User: A lone tyrosine stands out in this site, among leucines, alanines and a few polar and charged residues. The target is a DUF1403 family protein from Hyphomicrobiales, possibly just one domain.

Target: MARAAQESYALAAELSRRSNILLSVAPKLRAKKAARVVDLLLADDCVSAPGAATSAGLSDRATRRLFDRLMALGAVRELSGRGNFRLYGL

Starting minibinder: HAFAEAVRIARESLERTLRRLEERAKEEFDENSEEFKEEMAFLRRIAPLLLKYITRKLRAFFEKHFGFDFEDEDEQ

Predicted structure:
Amino acid sequence: MARAAQESYALAAELSRRSNILLSVAPKLRAKKAARVVDLLLADDCVSAPGAATSAGLSDRATRRLFDRLMALGAVRELSGRGNFRLYGL
Amino acid sequence: HAFAEAVRIARESLERTLRRLEERAKEEFDENSEEFKEEMAFLRRIAPLLLKYITRKLRAFFEKHFGFDFEDEDEQ
Repeated sequence: MARAAQESYALAAELSRRSNILLSVAPKLRAKKAARVVDLLLADDCVSAPGAATSAGLSDRATRRLFDRLMALGAVRELSGRGNFRLYGL
Repeated sequence: HAFAEAVRIARESLERTLRRLEERAKEEFDENSEEFKEEMAFLRRIAPLLLKYITRKLRAFFEKHFGFDFEDEDEQ
């Protein structure tokens, strides 16, 4: 039980660190469609680019630009191992 | 109770970050401006969603690696 608690605290610290990065850059993401994509990322374990485009009402190009920007800001990671199908998460 | 403590640690961390970001926004904007109000509304909206995300990840970690021990503490 003590070992489980220590591992949970370490995970909480890591998730908090990544979440604080997103929170710190969030003012740059206030546009309505970007905010919708952020909501999707927080609700799901991962989000596909086509799924984000459909949900946020973005074109494919706008969606790619947004995820590139999110990755450059350090808020999001690409999780996919497949070149023609991309998954993103925090 | 370890699960609840981990969640509390995360909540306090997010709250500290929110306070720091509010102070920075006050240095950049008049606090009566639309820009300040919009920024703070957005931050206050997504911070609880981030906590919910962290809580979900912590719960999944406990369920996957240690079973459901933390759920036995509270039958109420």

How do they fit together?

Expert: Every structure and binding effect here is a computer prediction, not a measurement. The binder's first helix runs past that tyrosine, the target's Y9, toward N20 and S24. Its second covers the target's L11, L15, L23 and L42, with salt bridges alongside. Each design is compared with the template, the best so far, initially this starting sequence.

User: Does A10I/L49F/L58K enhance binding?

Expert: No, it is predicted to reduce binding sharply, and no reliable complex emerges. In the template, binder A10 grazes target S16, L49 rests on target L42, and L58 lies against target L11, A12 and L15. A lysine charge in that greasy patch is plausibly costly, though the other swaps may contribute.

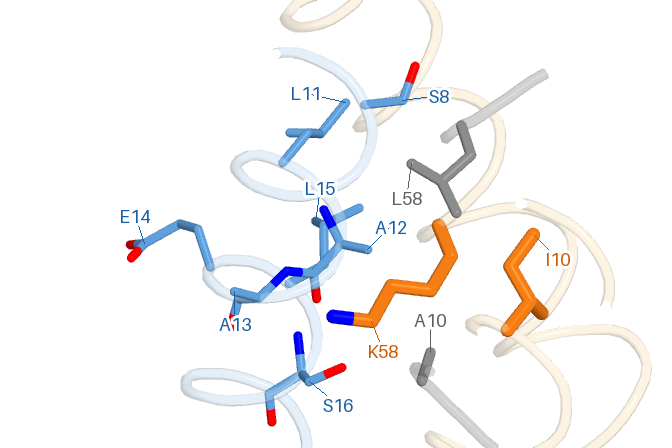
L58K and A10I, overlaid on the template's pose near target L11, L15 and S16, with old side chains gray, new ones orange and target residues blue. The close-ups each come from a single predicted structure, whose polar contacts are dashed; the text goes by what most predictions agree on, which may be fewer bonds.

User: Would I9Y/L49M leave the binder binding any differently?

Expert: No, essentially no differently in the prediction, so the template stays. Binder position 9, in the first helix, trades the target's Y9 for A12 and A13. M49 keeps target L42 and adds D39, while binder F66 leaves target A4. Gains and losses may cancel.

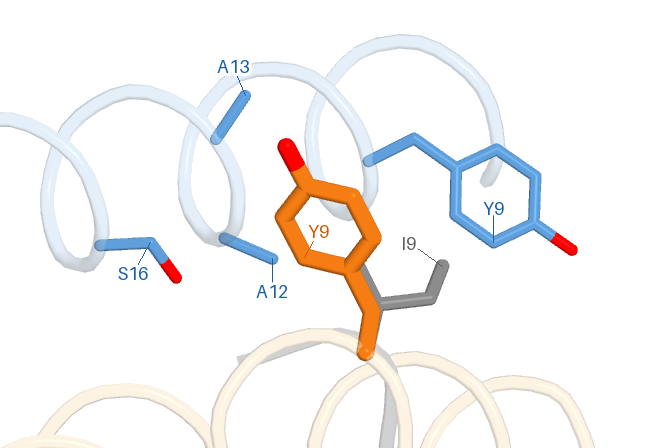
I9Y beside target Y9, A12 and A13.

User: If we make Y53P/F62L/F66L, do we lose affinity?

Expert: Yes, predicted affinity falls steeply, with no dependable placement. These second-helix rings normally meet the target, Y53 at L42 and L90, F62 at S8 and F66 at A4. Proline lacks the backbone hydrogen a helix needs, making it a likely suspect.

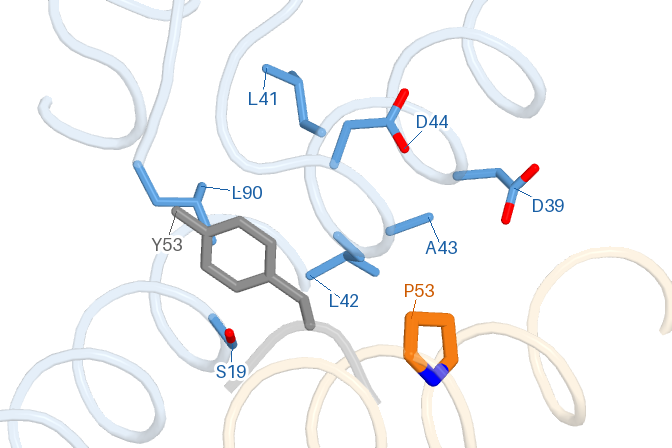
Y53P near target L42 and L90.

User: Does A2L/L21A/Y53L improve binding?

Expert: No, modelled binding is much weaker. Binder L2 adds target Y9 to its A5 contact, but shortening L21 gives up target L23 and S24, and L53 holds target L90 without L42. Binder R56 also loses its hydrogen bond to target L42's backbone, and K57 its salt bridge to target D45. Both helices seem to loosen.

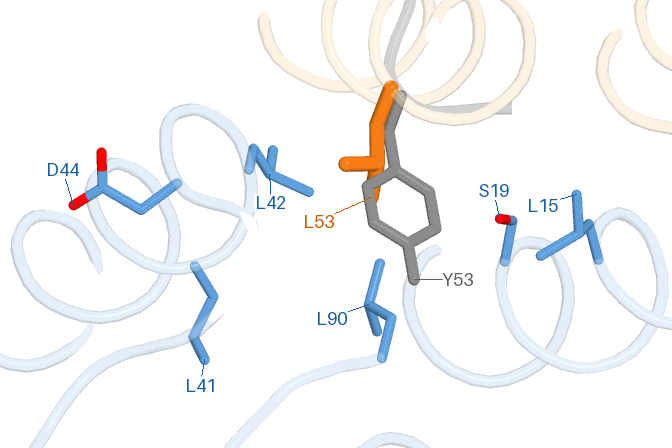
Y53L with target L42 and L90 nearby.

User: Would A10E/R45K bind any differently?

Expert: Yes, far more weakly by prediction, and its position on the target is uncertain. Glutamate brings bulk and charge to where binder A10 skims target S16. Lysine keeps binder R45's charge but may pair less well with target D39. Either could be responsible.

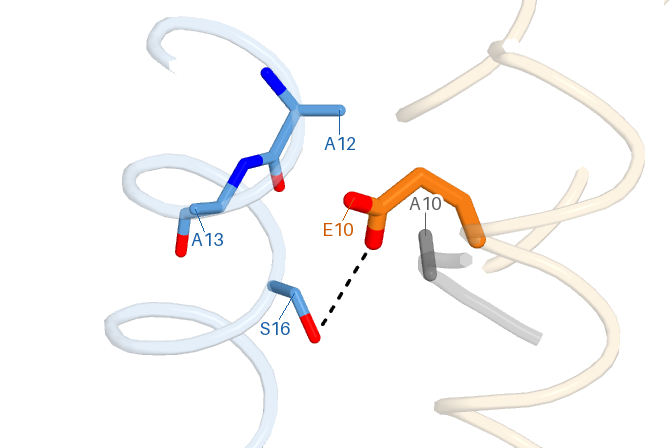
A10E near target A12, A13 and S16.

User: Does R45E/L50Y cost us affinity?

Expert: Yes, computed affinity drops greatly, without a credible complex. Binder E45 would face target D39 with the same charge, turning attraction into repulsion. Binder L50 sits among target S19, L23 and L42, where a tyrosine may not fit.

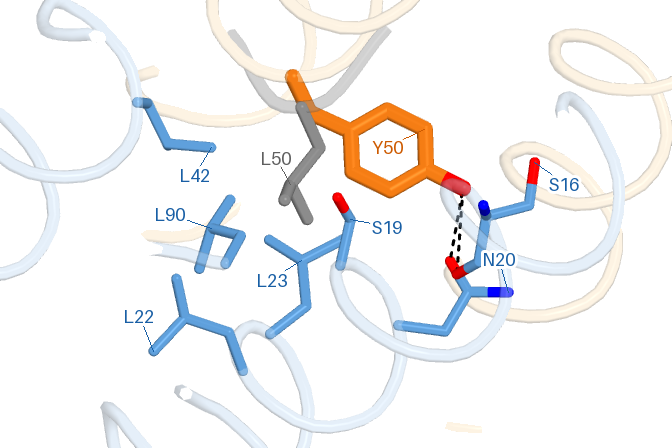
L50Y among target S19, L23 and L42.

User: Does L18I/E38A/L43F strengthen binding?

Expert: No, it is expected to weaken binding greatly. Binder I18 only brushes target L23, and F43 adds P27 to its L23 contact. But E38A removes the salt bridge to target R30, binder F42 exchanges target L29 and R30 for P27, and binder T17 leaves target L23. The extra ring may disturb its neighbours' packing.

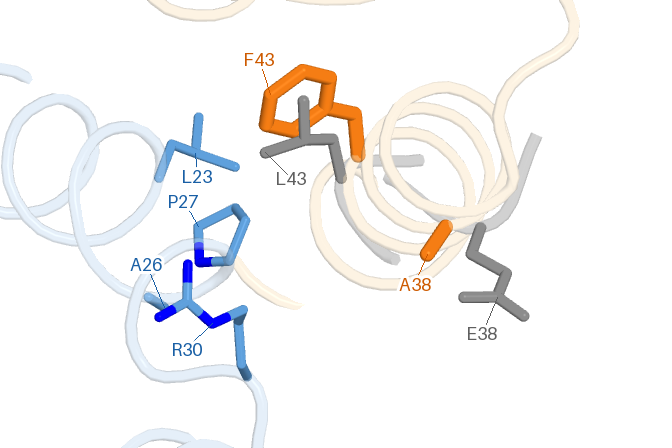
L43F and E38A near target L23, P27 and R30.

User: Would L14F/R56H change binding?

Expert: Yes, it is predicted to be far weaker, with no trustworthy arrangement. Binder L14 lightly touches target S19, N20 and L23, where a ring could crowd. Binder R56 hydrogen-bonds to the backbone of target L42 and A43 and pairs with D45, a job that shorter, mostly neutral histidine probably cannot do.

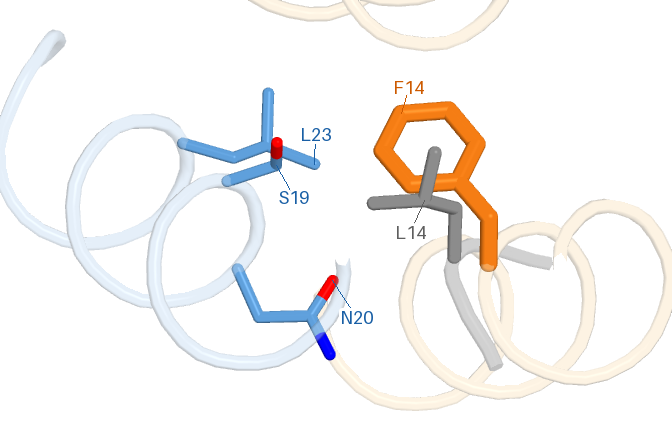
L14F facing target S19, N20 and L23.

User: If we make A6V/L21Y/R45M, does affinity suffer?

Expert: Yes, predicted affinity plunges, and the docking is unresolved. Valine, a poor helix former, replaces binder A6 against target S8 and Y9. Tyrosine enlarges binder position 21 beside target L23 and S24, and methionine cannot form R45's salt bridge to target D39. Their effects can't be separated.

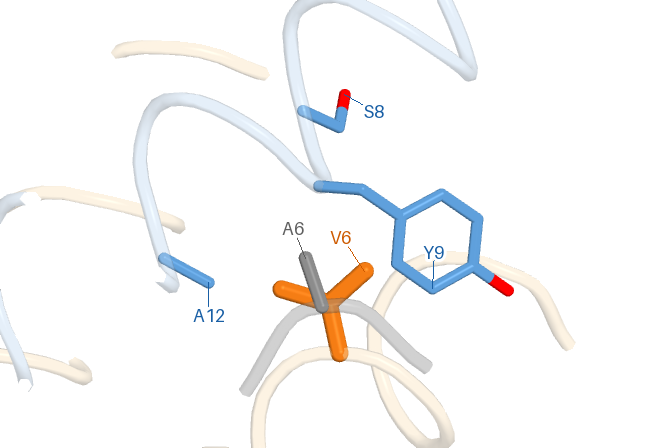
A6V beside target S8, Y9 and A12.

User: Does L18I/L21I/K57L enhance binding?

Expert: No, computed binding is far poorer, with no convincing fit. Binder L18 has no stable target contact, but isoleucine's branching could alter how position 21 meets target L23 and S24. Leucine at 57 might still touch target L15, yet cannot pair with D45 as lysine does.

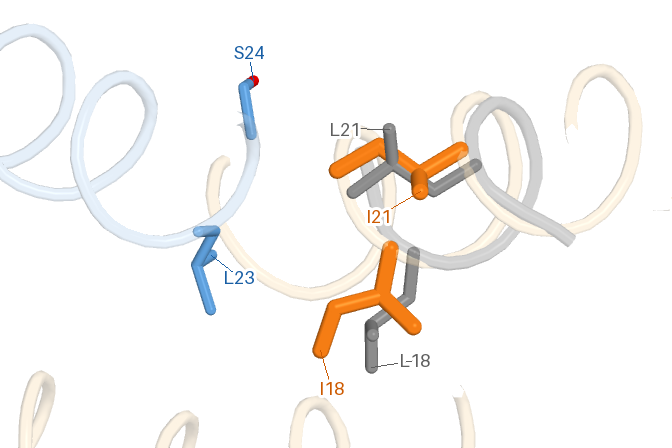
L21I and L18I near target L23 and S24.

User: Would F42Y/R56M/L58Y bind any differently?

Expert: Yes, much more weakly in the model, which cannot place it reliably. Binder F42, nestled among target A26, L29, R30 and A35, acquires a hydroxyl. Methionine forfeits R56's polar bonds, and tyrosine may overfill L58's spot against target L11, A12 and L15.

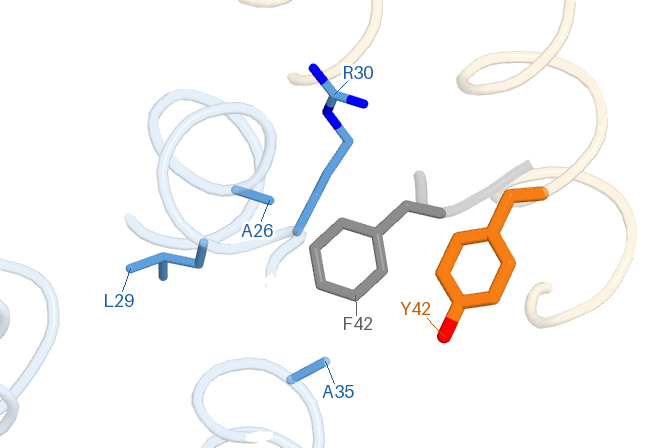
F42Y, overlaid on the template's pose among target A26, L29, R30 and A35.

User: Do we lose affinity with E5L/L49P?

Expert: Yes, a large loss is predicted. Binder L5 still meets target Y9, and P49 still meets target L42. Binder R45 and I46 pick up target A35 and V38, respectively, while E38 and F42 both lose target R30. Proline may distort the second helix and shift that end.

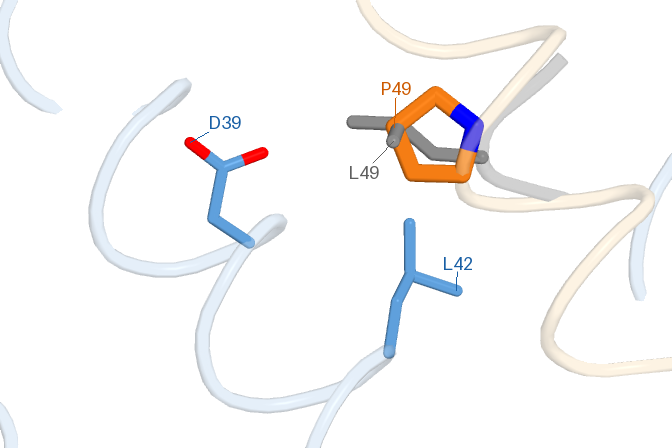
L49P next to target D39 and L42.

User: Does L18M/L43M/K57Y improve binding?

Expert: No, predicted binding is greatly reduced, and no clear complex forms. Binder position 18 lies off the interface, L43 rests on target L23, and tyrosine at 57 removes the charge paired with target D45. That lost pairing may matter, but it isn't tested alone.

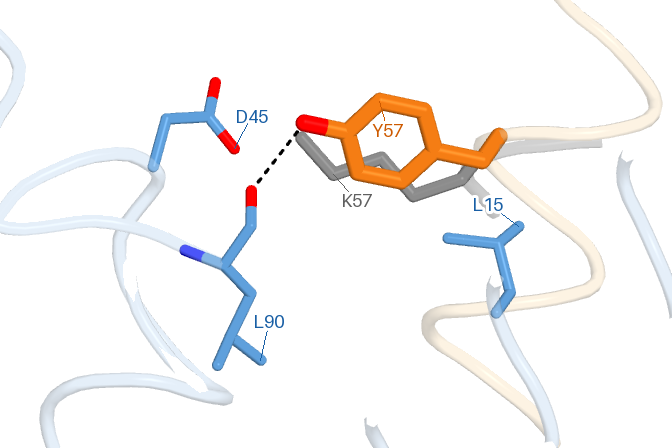
K57Y near target L15, D45 and L90.

User: Would A2L/A6L/Y53L leave the binder binding any differently?

Expert: Yes, far more strongly by prediction, and it becomes the template. Binder L2 spans target A5 and Y9, L6 adds A12 to S8 and Y9, and L53 keeps L42 but releases L90. Binder L14 and A47 settle against target S19 and L23, respectively, while E5 and I9 leave target Y9 and T17 stops packing against target N20.

The much weaker A2L/L21A/Y53L shares two of these swaps, so the difference lies in adding L6, keeping L21, or both. Each plausibly helps seat the first helix through nonpolar contact.

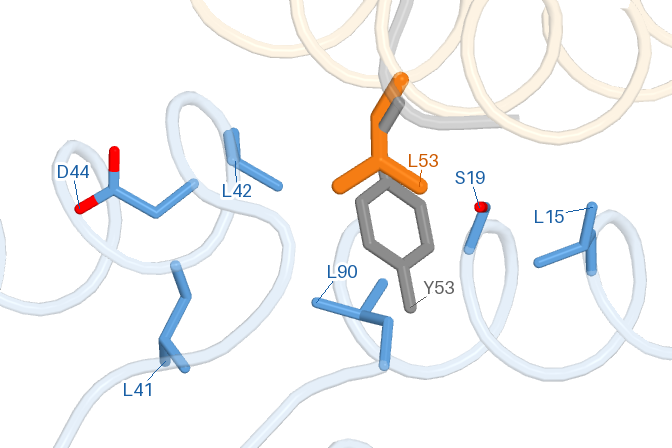
Y53L near target L15, L42 and L90.

User: If we add L49N/L50A to that template, do we lose affinity?

Expert: No, we gain it in the prediction, and both swaps carry forward. Binder N49 still lies on target L42, while A50 only skims S19, L23 and L42. In the first helix, T17 packs against target N20 again and R20 hydrogen-bonds to target S24, though R24 nears the like-charged target K28. Binder L14, E38 and F42 lose target S19, R30 and L29, respectively. A smaller residue at 50 may let the helices settle differently, but neither swap is isolated.

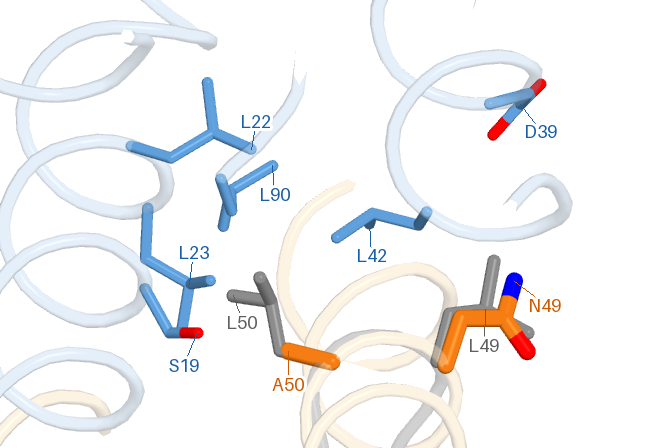
L50A and L49N near target S19, L23 and L42.

User: Does D69K/F70P enhance binding?

Expert: No, predicted binding is about unaltered, and the template stays. Binder position 69 is in a loop and 70 in the third helix. Neither touches the target steadily before or after, which probably explains the tolerance.

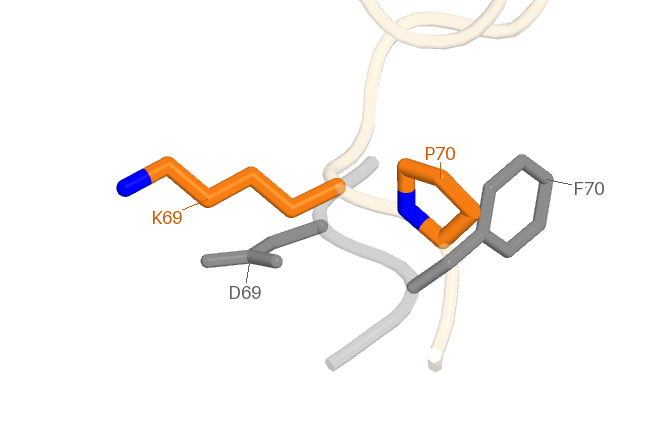
D69K and F70P, with no target residue close enough to draw.

User: Would A10L/L14Y bind any differently?

Expert: Yes, it is expected to bind far more weakly, with no reliable placement. Binder A10 grazes target S16, and L14 grazes S19, N20 and L23. Every design enlarging either position fares badly, always alongside other swaps, so these light contacts may signal tight clearance rather than spare room.

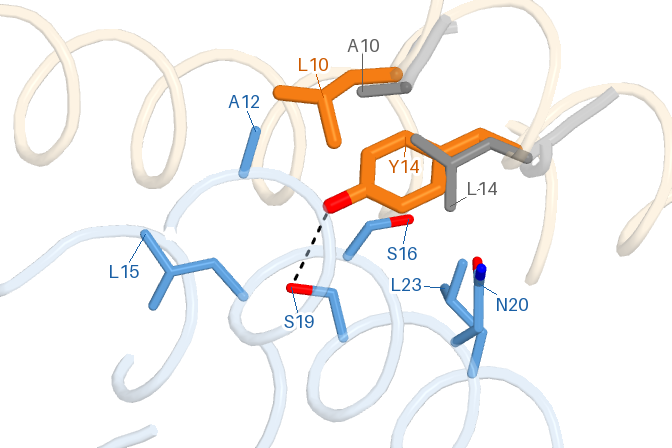
L14Y and A10L facing target S16, S19, N20 and L23.

User: If we make A4G/R24K/I46V, do we lose affinity?

Expert: Yes, computed affinity falls sharply. Binder V46 retains target L23, V38 and L42, and F42 and L53 even gain target V38 and L90, respectively. However, K24 loses arginine's hydrogen bond to target S24's backbone while staying near K28, and binder E28's salt bridge to that lysine disappears. Glycine at 4, off the interface, may destabilize the first helix. The contacts only partly explain so large a drop.

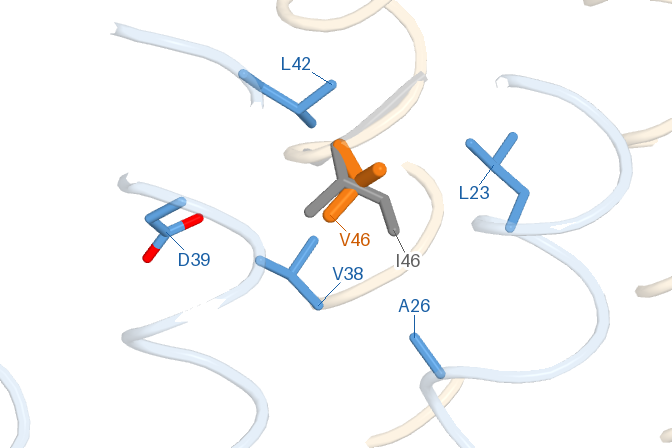
I46V among target L23, V38 and L42.

User: Which design comes out best overall?

Expert: The one carrying A2L/A6L/L49N/L50A/Y53L, predicted to bind far better than the start, with a confidently modelled interface.

Its sequence: HLFAELVRIARESLERTLRRLEERAKEEFDENSEEFKEEMAFLRRIAPNALKLITRKLRAFFEKHFGFDFEDEDEQ

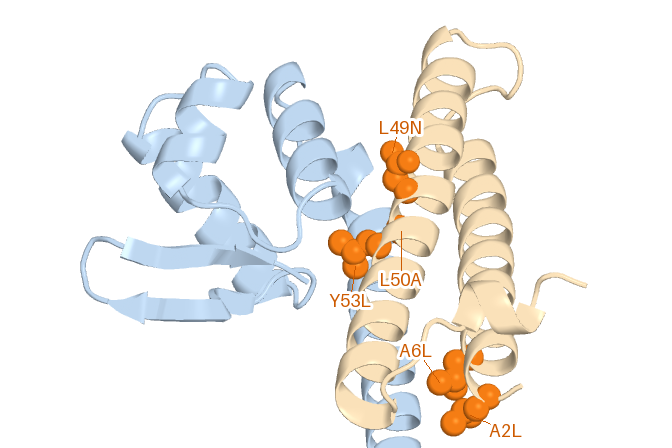
The final complex, target pale blue and binder pale orange, with side chains that differ from the start as orange spheres.

User: What does this target want from a binder?

Expert: The predictions favor a long nonpolar face with polar anchors, though grouped swaps leave individual preferences tentative. On the binder's first helix, that means leucines at 2 and 6 against the target's A5 to A12 stretch, S13 and T17 hydrogen-bonding to target N20, and L21 against target L23 and S24. Binder R20 and R24 bond to target S24, and E28 pairs with target K28.

On the second helix, hydrophobic F42, L43 and I46 cover the target's L23, P27 and V38 region, and L53 meets target L42. Binder I54, L58, F61, F62 and F66 cover the stretch from target L15 back to A4. Positive side chains suit the acidic edge, with binder R45 at target D39, and R56 and K57 at target D45 and the nearby backbone. Binder position 49 accepts methionine or asparagine, and alanine suffices at 50 alongside N49.

The predictions argue against extra bulk at binder positions 10, 14 and 50, proline within the second helix, lysine or tyrosine at 58, and giving up the positive charges at 45, 56 and 57.